# Reading a three-helix binder against a DUF596 protein, mutation by mutation

## The target and the starting design

The target is a DUF596 domain-containing protein from Pseudomonas, and the sequence shown may be only one domain of it. DUF stands for "domain of unknown function".

Target sequence: MNVDFLCSTILSSSFGLSMGSIWQHLSMELCKLETGNEERTAIFLEVLRRLMLGGHLKLGSNGKFLSGDVDEQIDALRSAWPICPEEDDLDGFGFWFLTTAPAGVVWLTAEGQEVWT

The binder is a 93-residue minibinder built from helices.

Starting binder sequence: MSKAEKKVEKRKKRLRKVIKEQVENGKDLKEAKENLKDLHRFFVEWLAIPYYLAVKNGASDKELEEILKEIVELAEAFEEFAEEFLEEFEKEQ

In silico complex, binder last:
Amino acid sequence: MNVDFLCSTILSSSFGLSMGSIWQHLSMELCKLETGNEERTAIFLEVLRRLMLGGHLKLGSNGKFLSGDVDEQIDALRSAWPICPEEDDLDGFGFWFLTTAPAGVVWLTAEGQEVWT
Amino acid sequence: MSKAEKKVEKRKKRLRKVIKEQVENGKDLKEAKENLKDLHRFFVEWLAIPYYLAVKNGASDKELEEILKEIVELAEAFEEFAEEFLEEFEKEQ
Repeated sequence: MNVDFLCSTILSSSFGLSMGSIWQHLSMELCKLETGNEERTAIFLEVLRRLMLGGHLKLGSNGKFLSGDVDEQIDALRSAWPICPEEDDLDGFGFWFLTTAPAGVVWLTAEGQEVWT
Repeated sequence: MSKAEKKVEKRKKRLRKVIKEQVENGKDLKEAKENLKDLHRFFVEWLAIPYYLAVKNGASDKELEEILKEIVELAEAFEEFAEEFLEEFEKEQ
């Protein structure tokens, strides 16, 4: 799996959309492969990490960005990840991203504008 | 029941649970309705992504019709569940 390809595809197709929409888009790209849920989660977090390092998005909630460097913020998502993702909203609508996730995505335009989701 | 029908029924069950929770988290009817507005915005976005991506990937008319059928069924379920739980919430206030 080429993570650089996934990053560029997500950036072109999901800019301005929520973290749950990024997850759904990634899941649809990966449905052609027999990836387990743990592998899908790892790929998702790596895509987010690369997009953050590339200056395309940050993580935030309620008008405040998460503290810490990129890896610490990704670790916060990993630590809060649902216990049973196959039966949770992550396989369906992904309501975890709306109701329980510690942060959402804030997209950054080339002009530095923040697009809160 | 087909695979597609089983998938939609599973999604409807989860949707019902989440709608109930969002209504019950409201302190009053106004907040319960605002919670559902937030959920509805997310729900619409979530439903639109599979259709959007199918179009970009050159899906056949038949494939697009199947996606739209799921969207309609889930949207109708949202309205039904929202009405049900808001009415129950109002009676308990």

Every structure and every outcome described here is computed, not measured; the effects on binding are believable, but they remain forecasts.

In the starting model, binder helices 1 and 2 do most of the touching. They lie against a target surface made of helix residues such as G20, Q24, H25, M28, F95 and L98, and of a loop running from D89 to G94. On helix 1, binder L15 and V18 sit on target F95, R11 lies on F93, and R14 forms a salt bridge with D89. On helix 2, binder F42 and F43 meet the target's phenylalanines, and W46 spans Q24 and the G92–G94 stretch. E45 hydrogen bonds to S18 and S21, while I49, P50 and L53 continue along the target helix toward M28.

Each variant below is compared with the working design, meaning the best design so far.

## R14->K and L53->E

The first variant changes R14 on helix 1 and L53 on helix 2, and the calculation favors it: a predicted gain that makes it the working design. R14 had a salt bridge with target D89. K14 instead rests on D89 and hydrogen bonds to the backbone of E87. L53 had packed on H25 and M28; E53 keeps both contacts and adds a hydrogen bond to H25, although its negative charge now lies close to that of target E29. The two mutations arrive together, so the gain cannot be assigned to either.

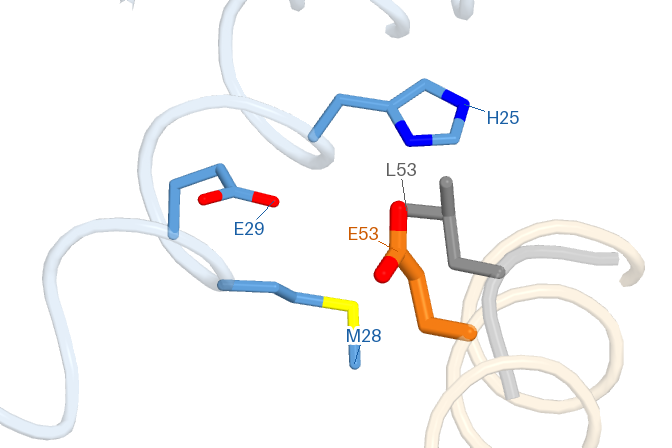
L53->E with target residues H25, M28 and E29; the old side chain is gray, the new one orange and the target blue. Here and below, any dashes link polar atoms that lie close in one sampled model; the text follows the consensus of the predictions, so the two can differ.

## E53->L and L74->F

Next, position 53 returns to leucine while L74 on helix 3 becomes phenylalanine. This pair also brings a predicted gain, and both mutations are carried forward. L53 loses the hydrogen bond to H25 but still packs on H25 and M28, and the like charge beside E29 is gone. F74 touches target F93, just as L74 did. Removing the charge clash and placing a larger aromatic ring beside F93 are both plausible contributors, but the pair does not separate them.

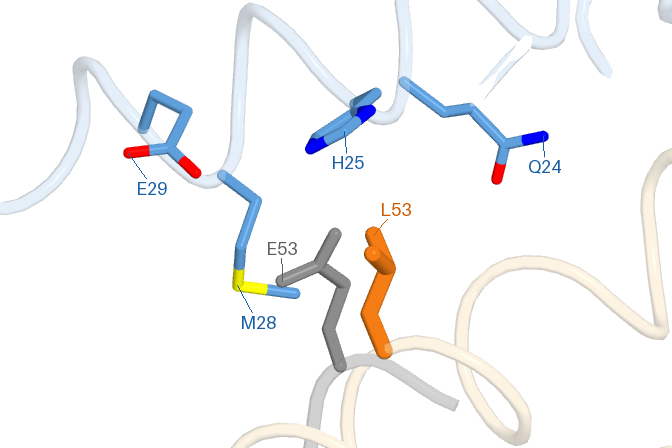
E53->L with target residues Q24, H25, M28 and E29.

## R11->K

A single mutation on helix 1, R11->K, is disfavored by the calculation, and the working design keeps its arginine. R11 hydrogen bonds to the backbone of target G92 and packs on G92 and F93. K11 keeps only the contact with F93. Both side chains are long and positively charged, so the predicted loss probably reflects the missing contacts with G92 rather than a change in charge.

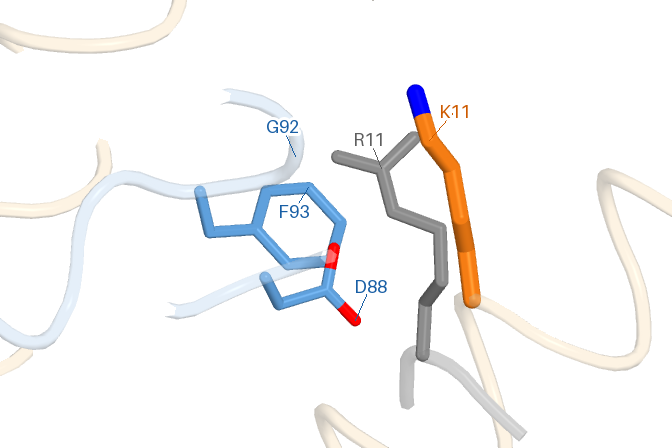
R11->K with target residues D88, G92 and F93.

## R11->K and N35->Y

Here the same lysine is joined by N35->Y on helix 2, a position with no lasting target contact in the working design. The predicted loss is large, and neither mutation is kept. The model does not settle on a trustworthy placement for this binder, so its new contacts cannot be read. Since R11->K alone gave a smaller loss, the tyrosine appears to add to the harm, though the contacts do not show how.

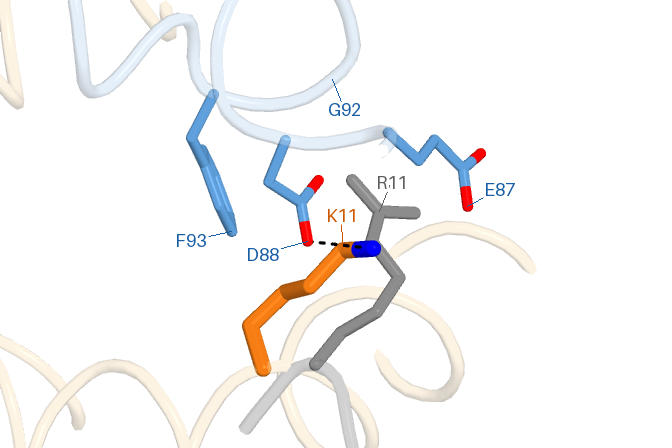
R11->K, from the variant that also carries N35->Y, with target residues E87, D88, G92 and F93.

## L15->E and I49->E

This variant puts a glutamate on each of the two main helices, at L15 and at I49. It is strongly disfavored, and the working design stays as it was. L15 packs on target F93 and F95, while I49 packs on S21 and Q24. Again there is no reliable pose from which to read replacements. A likely reason is that negatively charged side chains are poor substitutes for greasy ones, especially beside two phenylalanines, but the pair leaves open how much each glutamate costs.

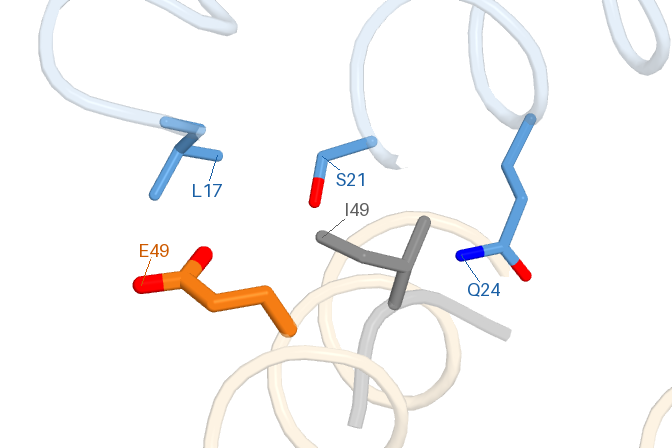
I49->E, with the variant laid onto the earlier design's pose, and target residues L17, S21 and Q24.

## R11->K and P50->S

R11->K returns, now with P50->S on helix 2. This time there is a predicted gain, and both mutations enter the working design. K11 packs on G92 and F93 but lacks arginine's hydrogen bond to the G92 backbone. P50 made only marginal contact with target Q24, whereas S50 hydrogen bonds to it. Because R11->K alone was disfavored in this same background, the serine seems to make the difference, probably by offering a polar group to a polar neighbor.

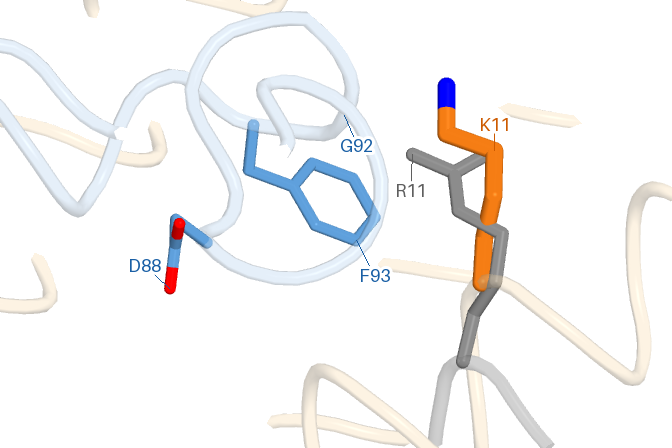
R11->K, from the variant that also carries P50->S, with target residues D88, G92 and F93.

## K10->E

One helix 1 residue changes here, K10->E, and the predicted loss is large; K10 stays. In the working design K10 forms a salt bridge with target E86. E10 makes no lasting contact, and nearby K11 and K14 lose their packing on G92 and D89. Swapping a positive charge for a negative one near the acidic run E86, E87 and D88 should replace attraction with repulsion, which fits the result.

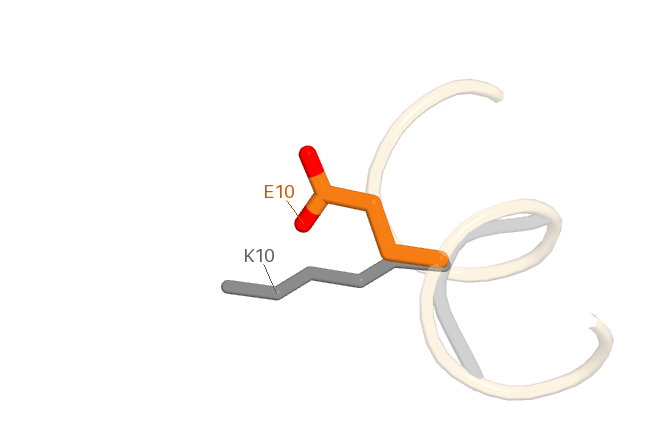
K10->E, with the old binder laid onto the new pose; no target residue lies close enough to be drawn.

## W46->F and L53->V

Two helix 2 side chains shrink in this variant, W46 to phenylalanine and L53 to valine. The calculation disfavors it heavily, and neither is adopted. W46 packs on G20, Q24 and the stretch from D91 to G94, and hydrogen bonds to Q24 through its own backbone and to the backbone of G92 through its side chain. F46 keeps only packing on Q24, G92 and F93. V53 holds on to M28 but loses Q24 and H25. The loss of size, and of tryptophan's polar ring group, plausibly hurts, though the two mutations are not separated.

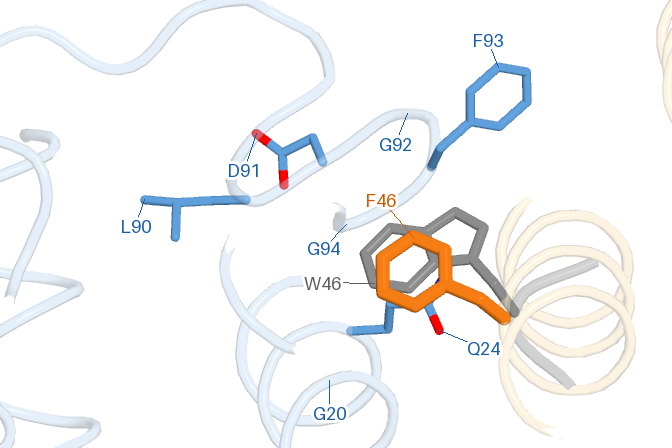
W46->F with target residues G20, Q24, L90, D91, G92, F93 and G94.

## I49->V

A lone trim on helix 2, I49->V, is favored by the calculation, and V49 joins the working design. I49 packs on target Q24 and H25; V49 packs only on Q24. The listed contacts therefore do not explain the predicted gain. They show only that a slightly smaller greasy side chain is tolerated here.

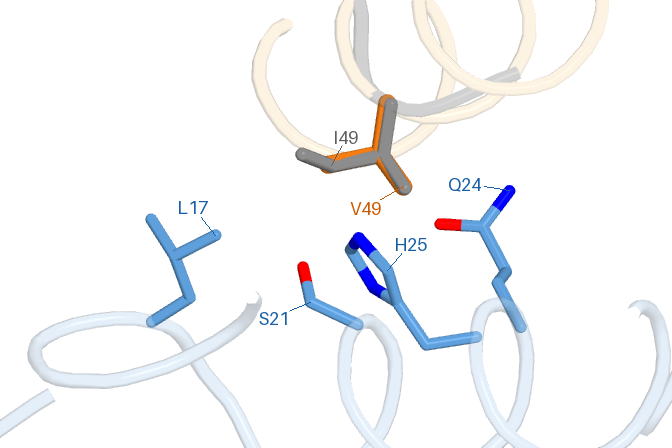
I49->V with target residues L17, S21, Q24 and H25.

## F42->E and F43->Y

Two neighboring phenylalanines on helix 2 change together, F42 to glutamate and F43 to tyrosine. The outcome is a large predicted loss, so both phenylalanines remain. F42 packs on S18, G94, F95, F97 and L98, but E42 reaches only L98. Y43 keeps the contacts of F43 with target F93 and F95. The contacts point toward E42 as the likelier problem, since a charged side chain suits this greasy pocket badly, but no variant tests it alone.

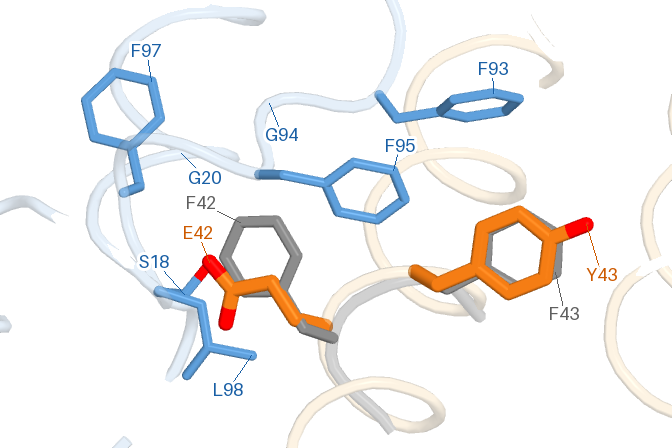
F42->E and F43->Y with target residues S18, G20, F93, G94, F95, F97 and L98.

## E45->H and S50->F

Also on helix 2, E45 becomes histidine and S50 becomes phenylalanine. This is strongly disfavored, and the working design is unchanged. E45 packs on L17 and hydrogen bonds to the side chains of S18 and S21 and to the backbone of S18. H45 only grazes those three residues. F50, like S50 in the current model, makes slight contact with Q24. Losing E45's hydrogen bonds is a reasonable explanation, with the contribution of F50 unresolved.

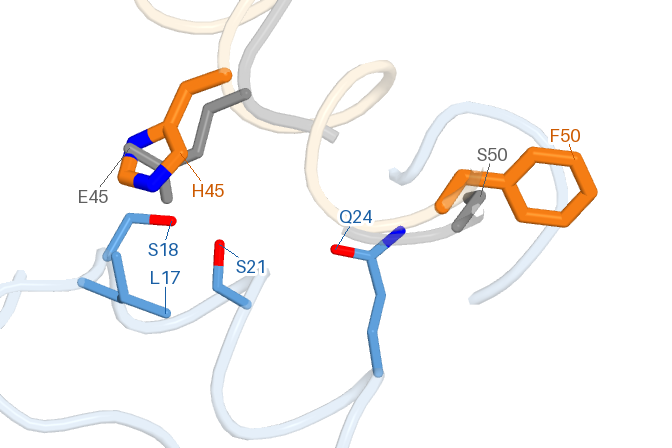
E45->H and S50->F with target residues L17, S18, S21 and Q24.

## F43->L and W46->F

W46->F appears again, now beside F43->L. The predicted loss is large once more, and both original residues stay. L43 retains F93 but gives up F95. F46 keeps its backbone hydrogen bond to Q24 and packs on Q24, G92 and F93, yet loses G20, D91, G94 and the side chain's hydrogen bond to the G92 backbone. Both replacements are smaller than what they replace, which fits the lost contacts, but the blame cannot be divided between them.

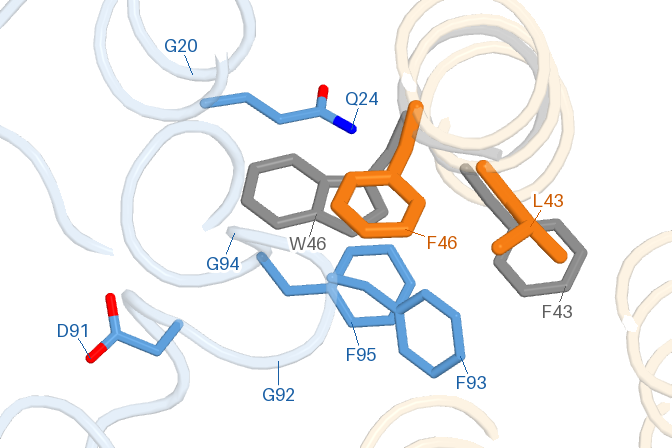
W46->F and F43->L with target residues G20, Q24, D91, G92, F93, G94 and F95.

## V18->I and F74->I

This variant puts isoleucine at V18 on helix 1 and at F74 on helix 3. It is disfavored, so the working design keeps V18 and F74. I18 still packs on target F95 and I74 still packs on F93; the only listed change is that K11 no longer packs on G92. The contacts explain little here. Losing an aromatic ring beside F93 is one possible cause.

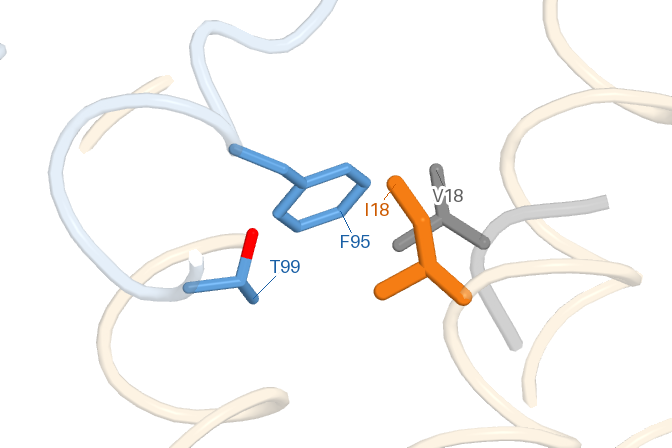
V18->I with target residues F95 and T99.

## K11->N and F74->M

Position 74 is tried again, this time as methionine, together with K11->N. The result is another predicted loss, and neither mutation is kept. In the current model K11 hydrogen bonds to the G92 backbone and packs on G92 and F93; N11 packs only on F93. M74 still touches F93, while L15 loses its own contact there. Asparagine is shorter and uncharged, which may account for the lost contacts at G92, but the share due to M74 is unknown.

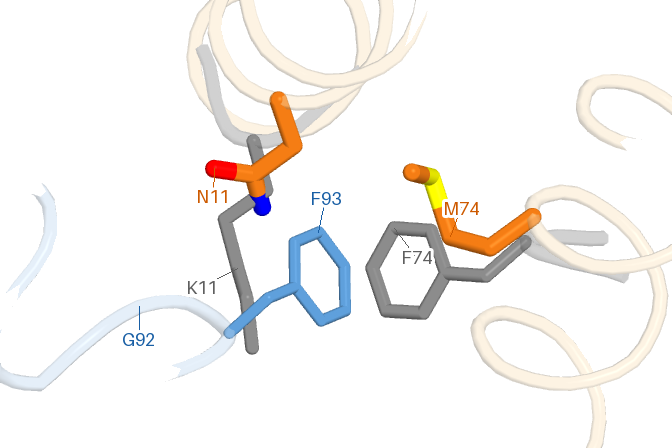
K11->N and F74->M with target residues G92 and F93.

## E45->R and L53->N

Two helix 2 positions turn to new polar residues, E45 to arginine and L53 to asparagine. The calculation counts heavily against the pair, and the working design stands. R45 has no lasting target contact, so all of E45's bonds to S18 and S21 disappear. N53 hydrogen bonds to H25 and to the backbone of Q24 and still packs on M28, but gives up packing on Q24 and H25. The new hydrogen bonds evidently do not rescue the variant; losing those of E45 is a likely part of the cost.

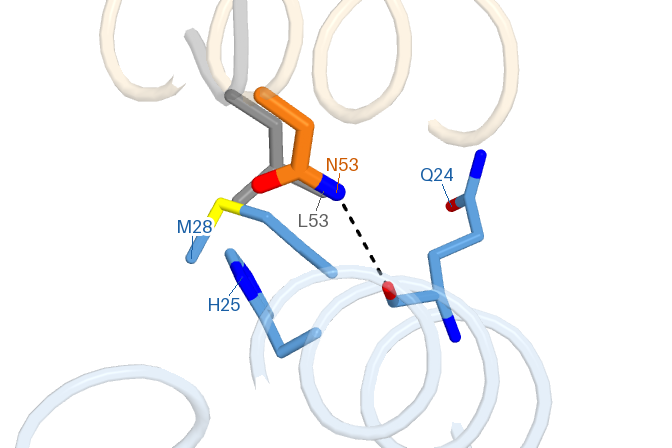
L53->N with target residues Q24, H25 and M28.

## L15->R

L15 on helix 1 becomes arginine, alone. The predicted loss is large, and L15 is retained. The arginine gains a salt bridge with target D89, but the packing of L15 on F93 and F95 vanishes, and K11 loses its contacts with G92 and F93. With a single mutation the inference is cleaner: one new charge pair does not appear to repay the loss of greasy contact with two phenylalanines.

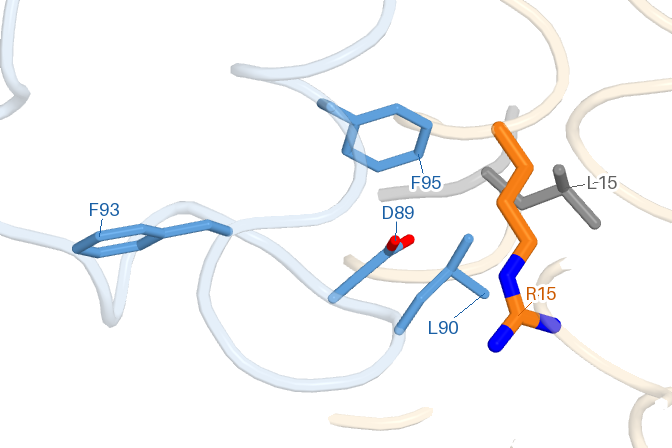
L15->R with target residues D89, L90, F93 and F95.

## The best design

The overall best is the working design formed when I49->V was adopted. It differs from the start by R11->K, R14->K, I49->V, P50->S and L74->F, and its predicted gain over the start is large.

Final binder sequence: MSKAEKKVEKKKKKLRKVIKEQVENGKDLKEAKENLKDLHRFFVEWLAVSYYLAVKNGASDKELEEILKEIVEFAEAFEEFAEEFLEEFEKEQ

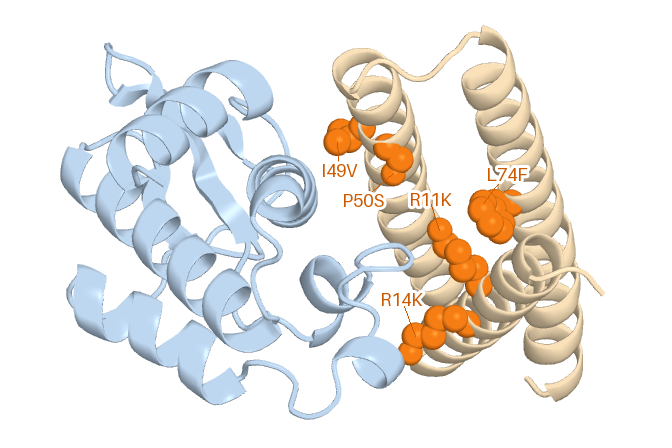
The whole final complex, with the target in pale blue, the binder in pale orange, and the side chains that differ from the start as orange spheres.

## What this target wants from a binder

The predictions favor a greasy center facing target F93, F95 and L98. Binder L15, F42 and F43 supply it, with V18 and L39 adding contacts on F95. At position 15, arginine alone brings a large predicted loss, and glutamate fares as badly in a pair. Charge at 42 and a smaller side chain at 43 also look unwise, though each was tried only in company. Position 74, also against F93, seems to prefer phenylalanine to isoleucine or methionine, with the same caution.

Position 46 calls for tryptophan, whose size and hydrogen bonding cover Q24 and the D91–G94 loop; both variants with phenylalanine there fall far behind, each alongside another mutation. Position 45 appears to want glutamate for S18 and S21, since histidine and arginine both accompany large predicted losses.

Near the acidic residues E86 to D89, the predictions favor positive charge. K10 has the clearest support, from a single mutation. Position 11 suits a long, positively charged side chain, but the choice between arginine and lysine depends on the background. K14 belongs to the best design, although its own effect was never isolated.

Toward Q24, H25 and M28, a modest greasy residue at 49 is favored, valine over isoleucine, while glutamate there was part of a badly failing pair. Serine at 50 seems better than proline once K11 is present. Leucine at 53 gives broad packing, but glutamate also appeared in a favored variant, so that preference is less certain.